The target is the HTH LytTR-type domain-containing protein from Leptospira perolatii.

Target sequence: MPPIVADGVFLKTVTGPIFIRNDFILFISAEGKHCQVHTKDERIEVIGTLKEVIERTNPVLFKRVHRQYILNLTHLCYIKYSTTSRRHTAVLDDDDKTEVPVSEIYL

Starting nanobody binder, numbered sequentially along the chain: QVQLQESGGGLVQPGGSLRLSCAASGSIDSGSILGWYRQAPGKQREPVAISAEFFPADYAEPVKGRFTISRDNAQNKVYLQMNSLKPEDTAVYYCWLKQPGTRQGSWGQGTQVTVSS

Modelled complex:
């Protein structure tokens, strides 16, 4: 396997811009006026709405899946559907198998 | 662990077409995530196309309308149809596949595509 040259996204934080590798990002959530980038190691507060943040990401990899969530598709294990709640949920490949809501209108 | 082998690369004139194939050593579940990436000399490997169940297939902006990702699960193959090729499409193309429930996807070894007069 040839070596992979890392790619990522530049996002704004209150202390300045930060570069985050795409493969580190599991998902991005809205939190008030700003967003939280959920990585394998930590959560990073970034300035902007989900719309503004997704415009900085690679659109092939990052999908808006819910009013409040952007998913990195490369970390998706599967999407489950609950007949009881009638909801879709993305299960991610991190150690905790993090679950992210998926709204049908974004599919 | 699934092994992937690309084929179908080669030399083609601008405006021409190529179809890349990616053979998987095992079954491709309908829930698998499929991708094609490319890497030109001196550049980062970049995603070209991604297909996941429940989502429309998506493509990098420079290839939209020209490239199409598809799969044939019965034959355990993934394809990339490349039309209207341009010199800027010259790169090594890699197949990527992530099966449901796995921690990491698998990479192919790559196939060279050269678009030149």
């Amino acid at each position: 396997m040839p070596p992979i040259v890392a790619d990522g996204v530049f996002l704004k934080t209150v202390t300045g811009p930060i570069f985050i590798r795409n493969d580190f990002i599991l998902f991005i959530s809205a939190e008030g006026k700003h967003c939280q980038v959920h990585t394998k190691d930590e959560r990073i507060e970034v300035i902007g709405t989900l719309k503004e943040v997704i415009e900085r990401t690679n659109p092939v990899l990052f999908k808006r899946v819910h009013r409040q969530y952007i998913l990195n598709l490369t970390h998706l294990c599967y999407i489950k559907y609950s007949t009881t709640s009638r909801r879709h949920t993305a299960v991610l490949d991190d150690d905790d198998k993090t679950e992210v809501p998926v709204s049908e209108i974004y599919l | 662990q699934v092994q992937l082998q690309e084929s179908g690369g080669g030399l083609v004139q601008p405006g021409g077409s190529l179809r890349l194939s990616c053979a998987a050593s095992g079954s491709i579940d309908s829930g698998s995530i499929l991708g094609w990436y490319r890497q030109a000399p001196g550049k980062q490997r970049e995603p070209v196309a991604i297909s996941a169940e429940f989502f429309p297939a998506d493509y990098a902006e420079p290839v939209k309308g020209r490239f199409t990702i598809s799969r044939d699960n019965a034959q355990n193959k993934v394809y990339l149809q490349m039309n209207s090729l341009k010199p800027e499409d010259t790169a090594v193309y890699y197949c990527w596949l992530k099966q449901p429930g796995t921690r990491q996807g698998s990479w192919g070894q790559g196939t060279q595509v050269t678009v030149s007069s």

None of these binders has been made or tested, so all structures and binding effects are predictions.

Suppose I introduce F54I and D58L, where binder Phe54 touches target Ile79 and Leu107, and Asp58 forms a salt bridge with target Lys63. What happens to binding?

Predicted binding increases. Ile54 adds target His88, Leu58 meets target Val60, Lys63 and Leu73, and binder Phe55 gains target Lys63 and Val102. Broader nonpolar contact probably outweighs the lost salt bridge. Both changes carry forward into the best design so far, always the basis for the next design and its comparison.

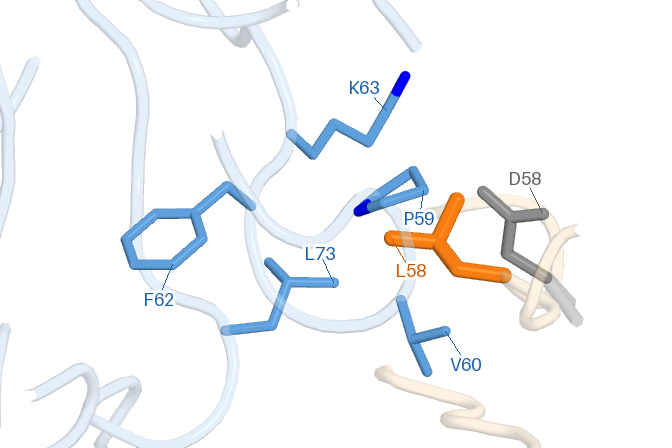
D58L, with the old side chain gray, the new orange, and target residues including Val60, Lys63 and Leu73 blue. The close-ups each come from a single predicted structure, whose polar contacts are dashed; the text counts only contacts that most of the models share.

Can I make R103K, where binder Arg103 pairs with target Asp95, without losing binding?

Yes, predicted binding holds steady. Lys103 preserves the salt bridge, suggesting that either positive side chain serves. Without a gain, the change is dropped.

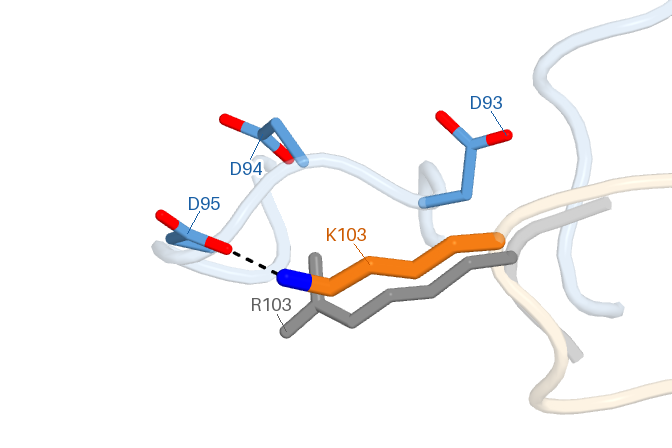
R103K beside target Asp93 and Asp95.

Binder Ile33 touches target Leu76, Leu58 meets target Val60, Lys63 and Leu73, Pro100 grazes target Cys77, and Glu53 has no stable partner. Is predicted binding better with I33M, E53I, L58F and P100Y?

No, it is predicted to be far worse. Met33 adds target Leu73, Tyr100 reaches target Tyr78 and Phe58 retains its partners, but binder Ile50 loses target Leu73 and Phe55 loses target Val102. Added bulk may unsettle neighboring packing.

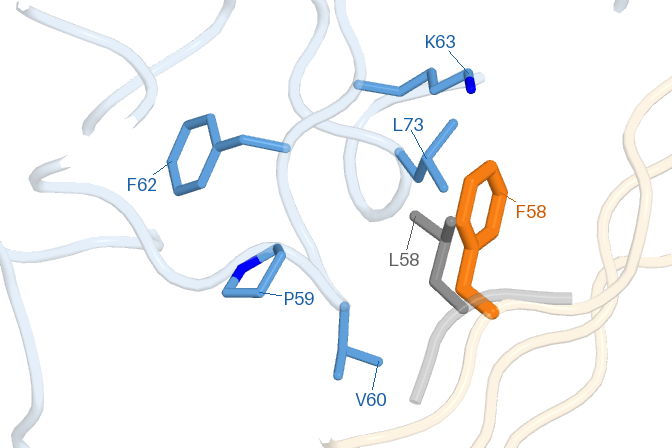
L58F beside target Val60, Lys63 and Leu73.

Should I expect I33F, I50K, I54L and Y59T to leave binding intact? On the target, the three isoleucines cover Val60, Leu61, Leu73, Leu76, Ile79, His88 and Leu107, while the tyrosine brushes Val60.

Expect much weaker binding. No reliable bound arrangement emerges, possibly because binder Lys50 brings charge into a nonpolar patch.

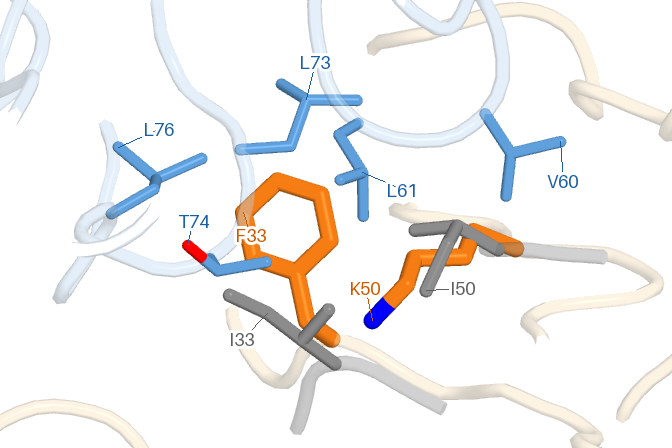
I50K and I33F with target Val60, Leu61, Leu73 and Leu76.

Binder Ile50 rests against target Val60, Leu61 and Leu73, and Gly101 shares a backbone hydrogen bond with target Cys77. What happens if I introduce I50P and G101D?

Predicted binding falls sharply, and the binder cannot be placed reliably. Proline may distort the binder's strand, though either change could be responsible.

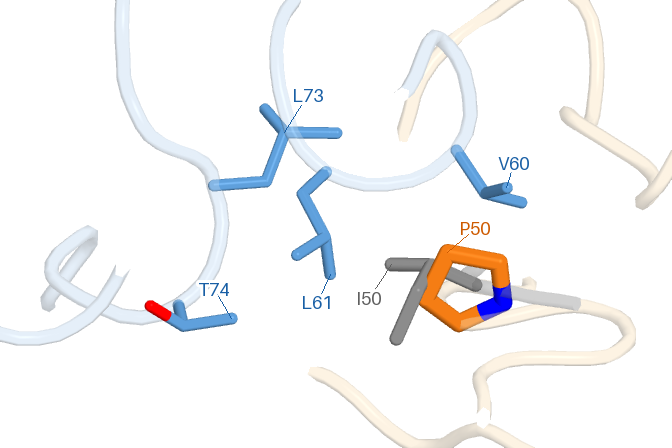
I50P with target Val60, Leu61 and Leu73.

Can I order T102H, where binder Thr102 only skims target Cys77 and Asp93, without worrying about binding?

Yes, binding is expected to hold. His102 skims the same residues, so this position seems peripheral. The binder keeps threonine.

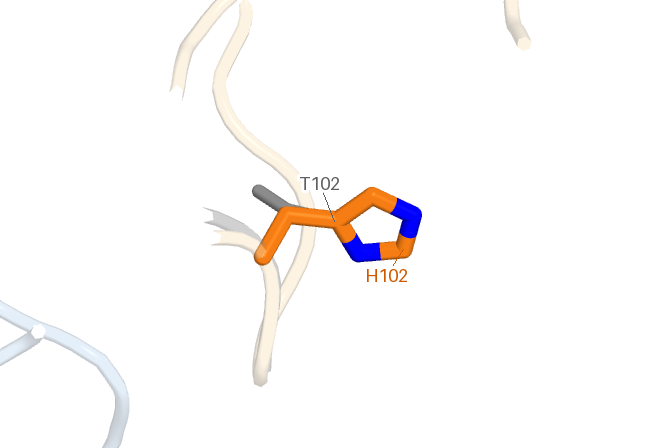
T102H, with no target residue near enough to draw.

Is the binder predicted to bind better with G101Y, at the glycine whose backbone bonds to target Cys77?

Yes, predicted binding improves. Tyr101 keeps that hydrogen bond and leans against target Tyr78, so the added aromatic contact likely explains the gain. This becomes the best design so far.

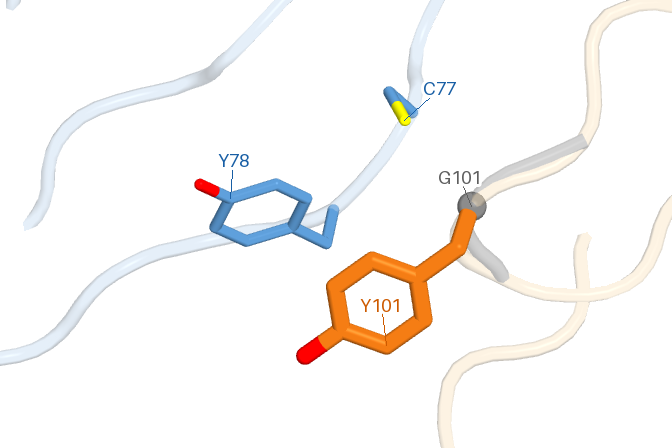
G101Y beside target Cys77 and Tyr78.

Binder Gly31 makes no lasting target contact. Should I expect G31Q to leave binding intact, or change it?

Expect it to stay intact. Gln31 hydrogen-bonds to the backbone of target Ile79, perhaps only repaying the cost of displacing water. The change is set aside.

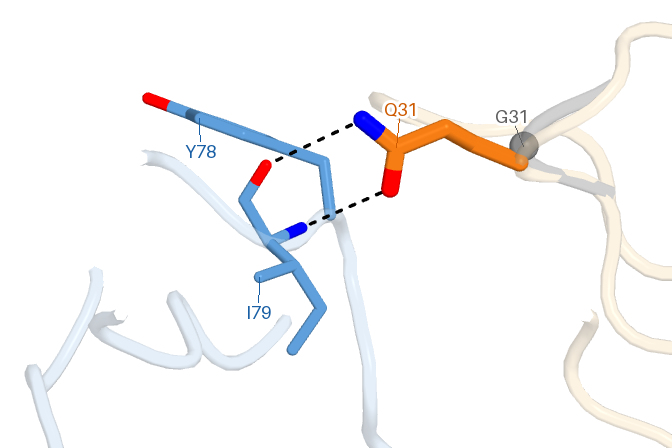
G31Q beside target Tyr78 and Ile79.

Suppose I introduce E53S, where binder Glu53 lies against target Ile79. What happens to binding?

Predicted binding stays put. Ser53 only grazes target Leu76 and Ile79, but contacts gained elsewhere, including binder Ala52 with target Leu73, may compensate. The best design so far is unchanged.

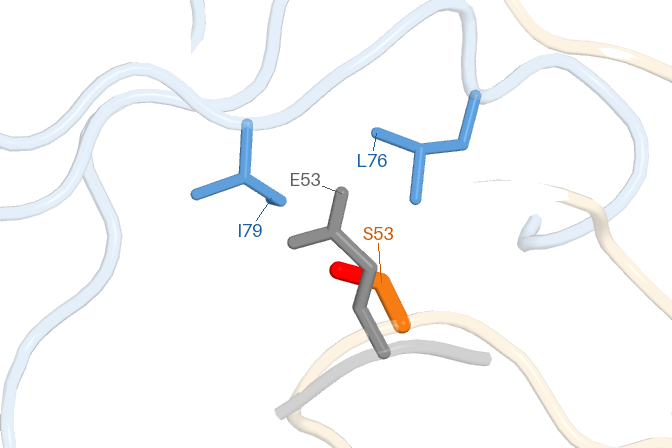
E53S beside target Leu76 and Ile79.

Binder Phe55 nestles among target Lys63, Val65, Leu73, Ile79, Val102 and Leu107, while Tyr101 engages target Cys77 and Tyr78. Can I make F55Y and Y101W without losing binding?

No, predicted binding drops steeply. Tyr55 loses target Val102, and Trp101 loses the backbone bond to target Cys77. A hydroxyl may suit the largely nonpolar pocket poorly, though the two effects cannot be separated.

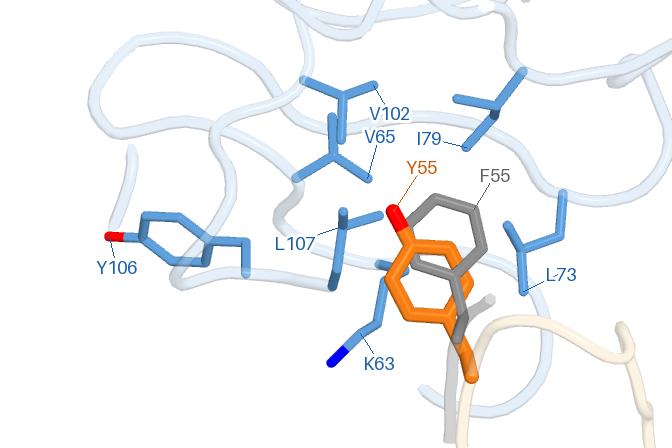
F55Y among target Val65, Leu73, Val102 and Leu107.

Is modelled binding better with I50V, I54V, W96Q and Y101L? The old residues respectively touch target Val60 and Leu73, His88 and Leu107, Thr74, and Cys77 and Tyr78.

No, it is computed to be far worse. The valines lose target Val60 and His88, Gln96 loses target Thr74, and Leu101 scarcely reaches target Tyr78. The smaller side chains probably leave the interface underfilled.

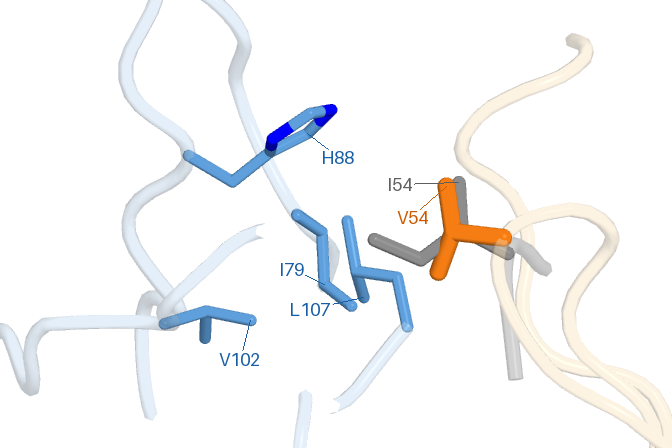
I54V near target His88 and Leu107.

Should I expect L58H to alter binding, given that binder Leu58 touches target Val60, Lys63 and Leu73?

No, predicted binding is about the same. His58 keeps those partners and hydrogen-bonds to the backbone of target Pro59 and Val60, which may offset burying a polar ring. Leucine stays.

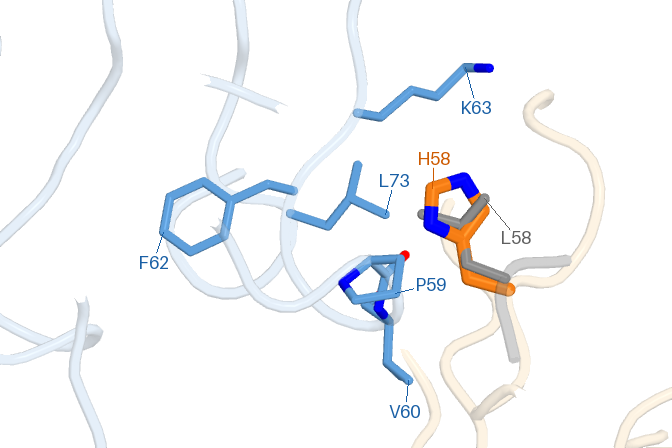
L58H beside target Pro59, Val60 and Lys63.

What happens if I introduce I50F, E53D, P56L and L58I, replacing residues that together cover target Val60, Lys63, Leu73, Ile79 and Leu107?

Modelled binding decreases greatly. The binder shifts, Phe50, Asp53 and Leu56 find no stable partners, and Tyr101 loses its bond to target Cys77. An oversized ring at position 50 is one possible cause.

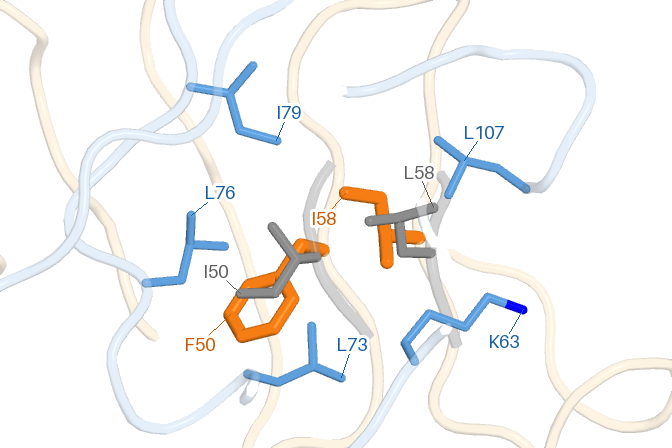
L58I and I50F near target Lys63 and Leu73, with the old binder overlaid on the new pose.

Binder Phe55 fills the pocket around target Val65, Ile79 and Val102, and Pro100 brushes target Cys77. Can I order F55W and P100D without losing binding?

No, binding is expected to drop. Trp55 gains a hydrogen bond to the backbone of target Tyr106 but loses target Ile79, and binder Leu58 loses target Lys63. Asp100 makes only glancing contacts. The larger ring may fit less well.

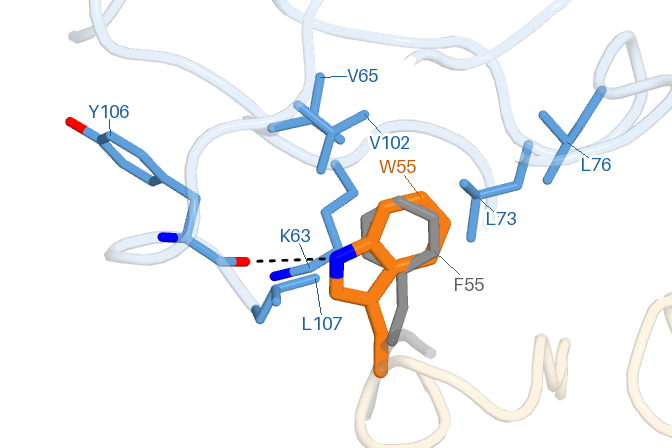
F55W among target Val65, Val102 and Tyr106.

Is the binder expected to bind better with I33E, F55Y, L58G and P100A? The first three positions touch a target patch including Val60, Val65, Leu73 and Leu76, and the last grazes target Cys77.

No, predicted binding is much worse, with no dependable model of the complex. Adding charge and removing nonpolar contact plausibly both hurt.

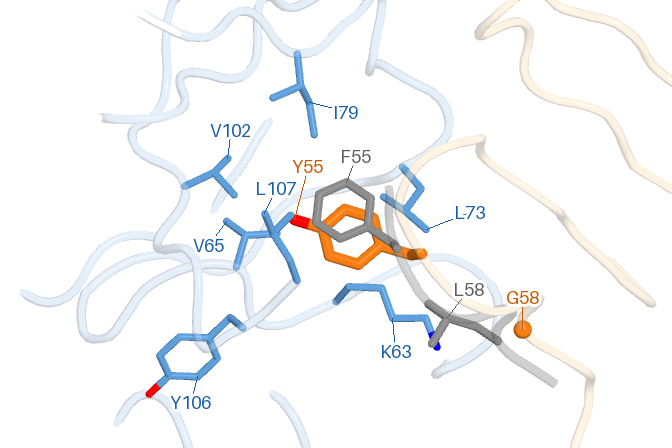
F55Y and L58G with target Lys63, Val65 and Leu73.

Binder Glu53 and Pro56 touch target Ile79 and Leu107, respectively. Binder Ala52 skims target Leu73 and Leu76, and Thr102 skims target Cys77 and Asp93. Should I expect A52Y, E53F, P56I and T102A to change binding?

Yes, expect a large loss. The binder's placement becomes uncertain, so contacts cannot explain it, though its position 52 may lack room for tyrosine.

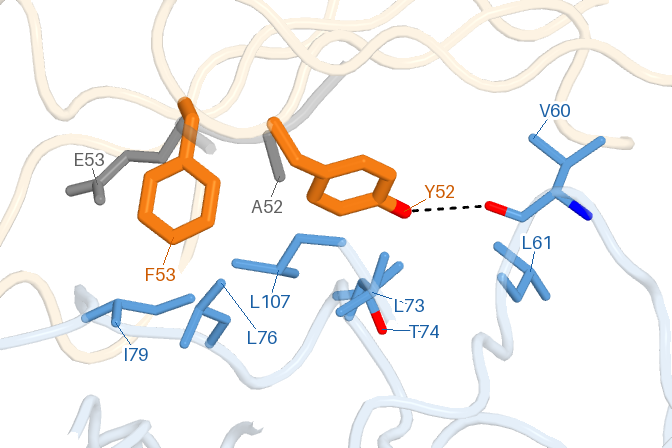
A52Y and E53F with target Leu73, Leu76 and Ile79.

Suppose I introduce G31Q, I33V, E53S and T102S. Binder Gly31 lacks a stable partner, Ile33 touches target Leu76, Glu53 touches target Ile79, and Thr102 brushes target Cys77 and Asp93. What happens to binding?

Predicted binding increases, and all four changes carry forward. Gln31 meets target Tyr78 and bonds to the backbone of target Ile79, Val33 keeps target Leu76, and both serines make light contact. Binder Ile50 and Ala52 gain target Leu61 and Leu73, respectively, although bonds to the backbone of target Thr74 and Cys77 disappear. G31Q and E53S are each neutral alone, so the gain may come from the other changes or the combination.

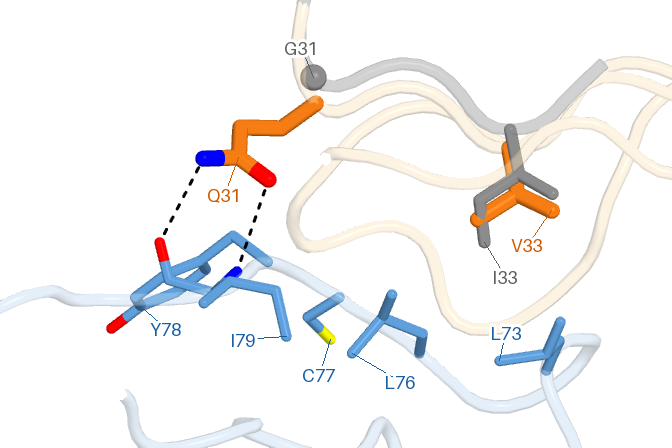
I33V and G31Q beside target Leu76, Tyr78 and Ile79.

Can I make S53T, F55T, P56T and P100I without losing binding? Binder Phe55 occupies the pocket around target Val65, Pro56 touches target Leu107, and the other two graze target Leu76, Cys77 and Ile79.

No, predicted binding falls greatly, and no trustworthy arrangement emerges. Threonine is probably too small and polar to replace binder Phe55, though the other changes may contribute.

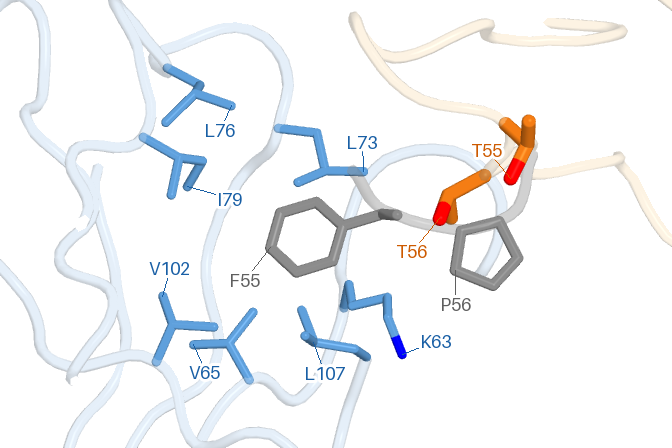
F55T and P56T near target Val65 and Leu107, with the variant overlaid on the earlier pose.

The best design overall carries G31Q, I33V, E53S, F54I, D58L, G101Y and T102S. It has a confidently modelled interface and is predicted to bind far better than the start.

Final sequence: QVQLQESGGGLVQPGGSLRLSCAASGSIDSQSVLGWYRQAPGKQREPVAISASIFPALYAEPVKGRFTISRDNAQNKVYLQMNSLKPEDTAVYYCWLKQPYSRQGSWGQGTQVTVSS

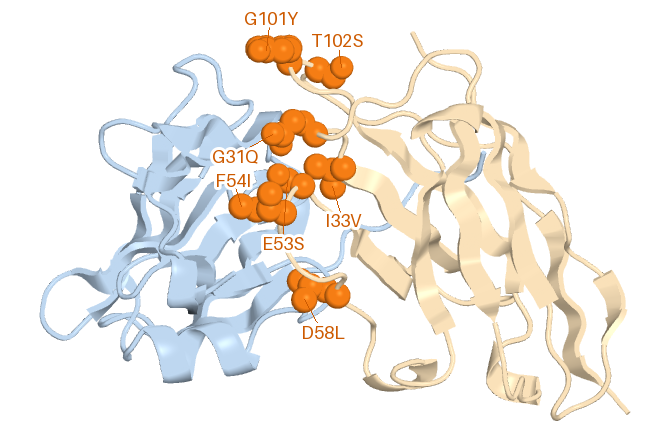
The final complex, with the target pale blue, the binder pale orange and changed side chains as orange spheres.

The predictions favor closely fitted nonpolar side chains over target Val60, Leu73, Leu76, Ile79 and Leu107. On the binder, that means Phe55 and Ile50, supported by Val33, Ile54 and either leucine or histidine at 58. Around this core, they favor Tyr101 against target Tyr78, and the best design has Gln31 at the backbone of target Ile79, Trp96 on target Thr74 and Lys98 paired with target Asp93. Arginine or lysine at binder position 103 suits target Asp95.

The predictions argue against replacing binder Ile50 or Phe55, even conservatively, putting charge on the nonpolar patch, or enlarging or shrinking several core residues at once. These cautions all come from designs with multiple changes, so each change's individual cost remains uncertain.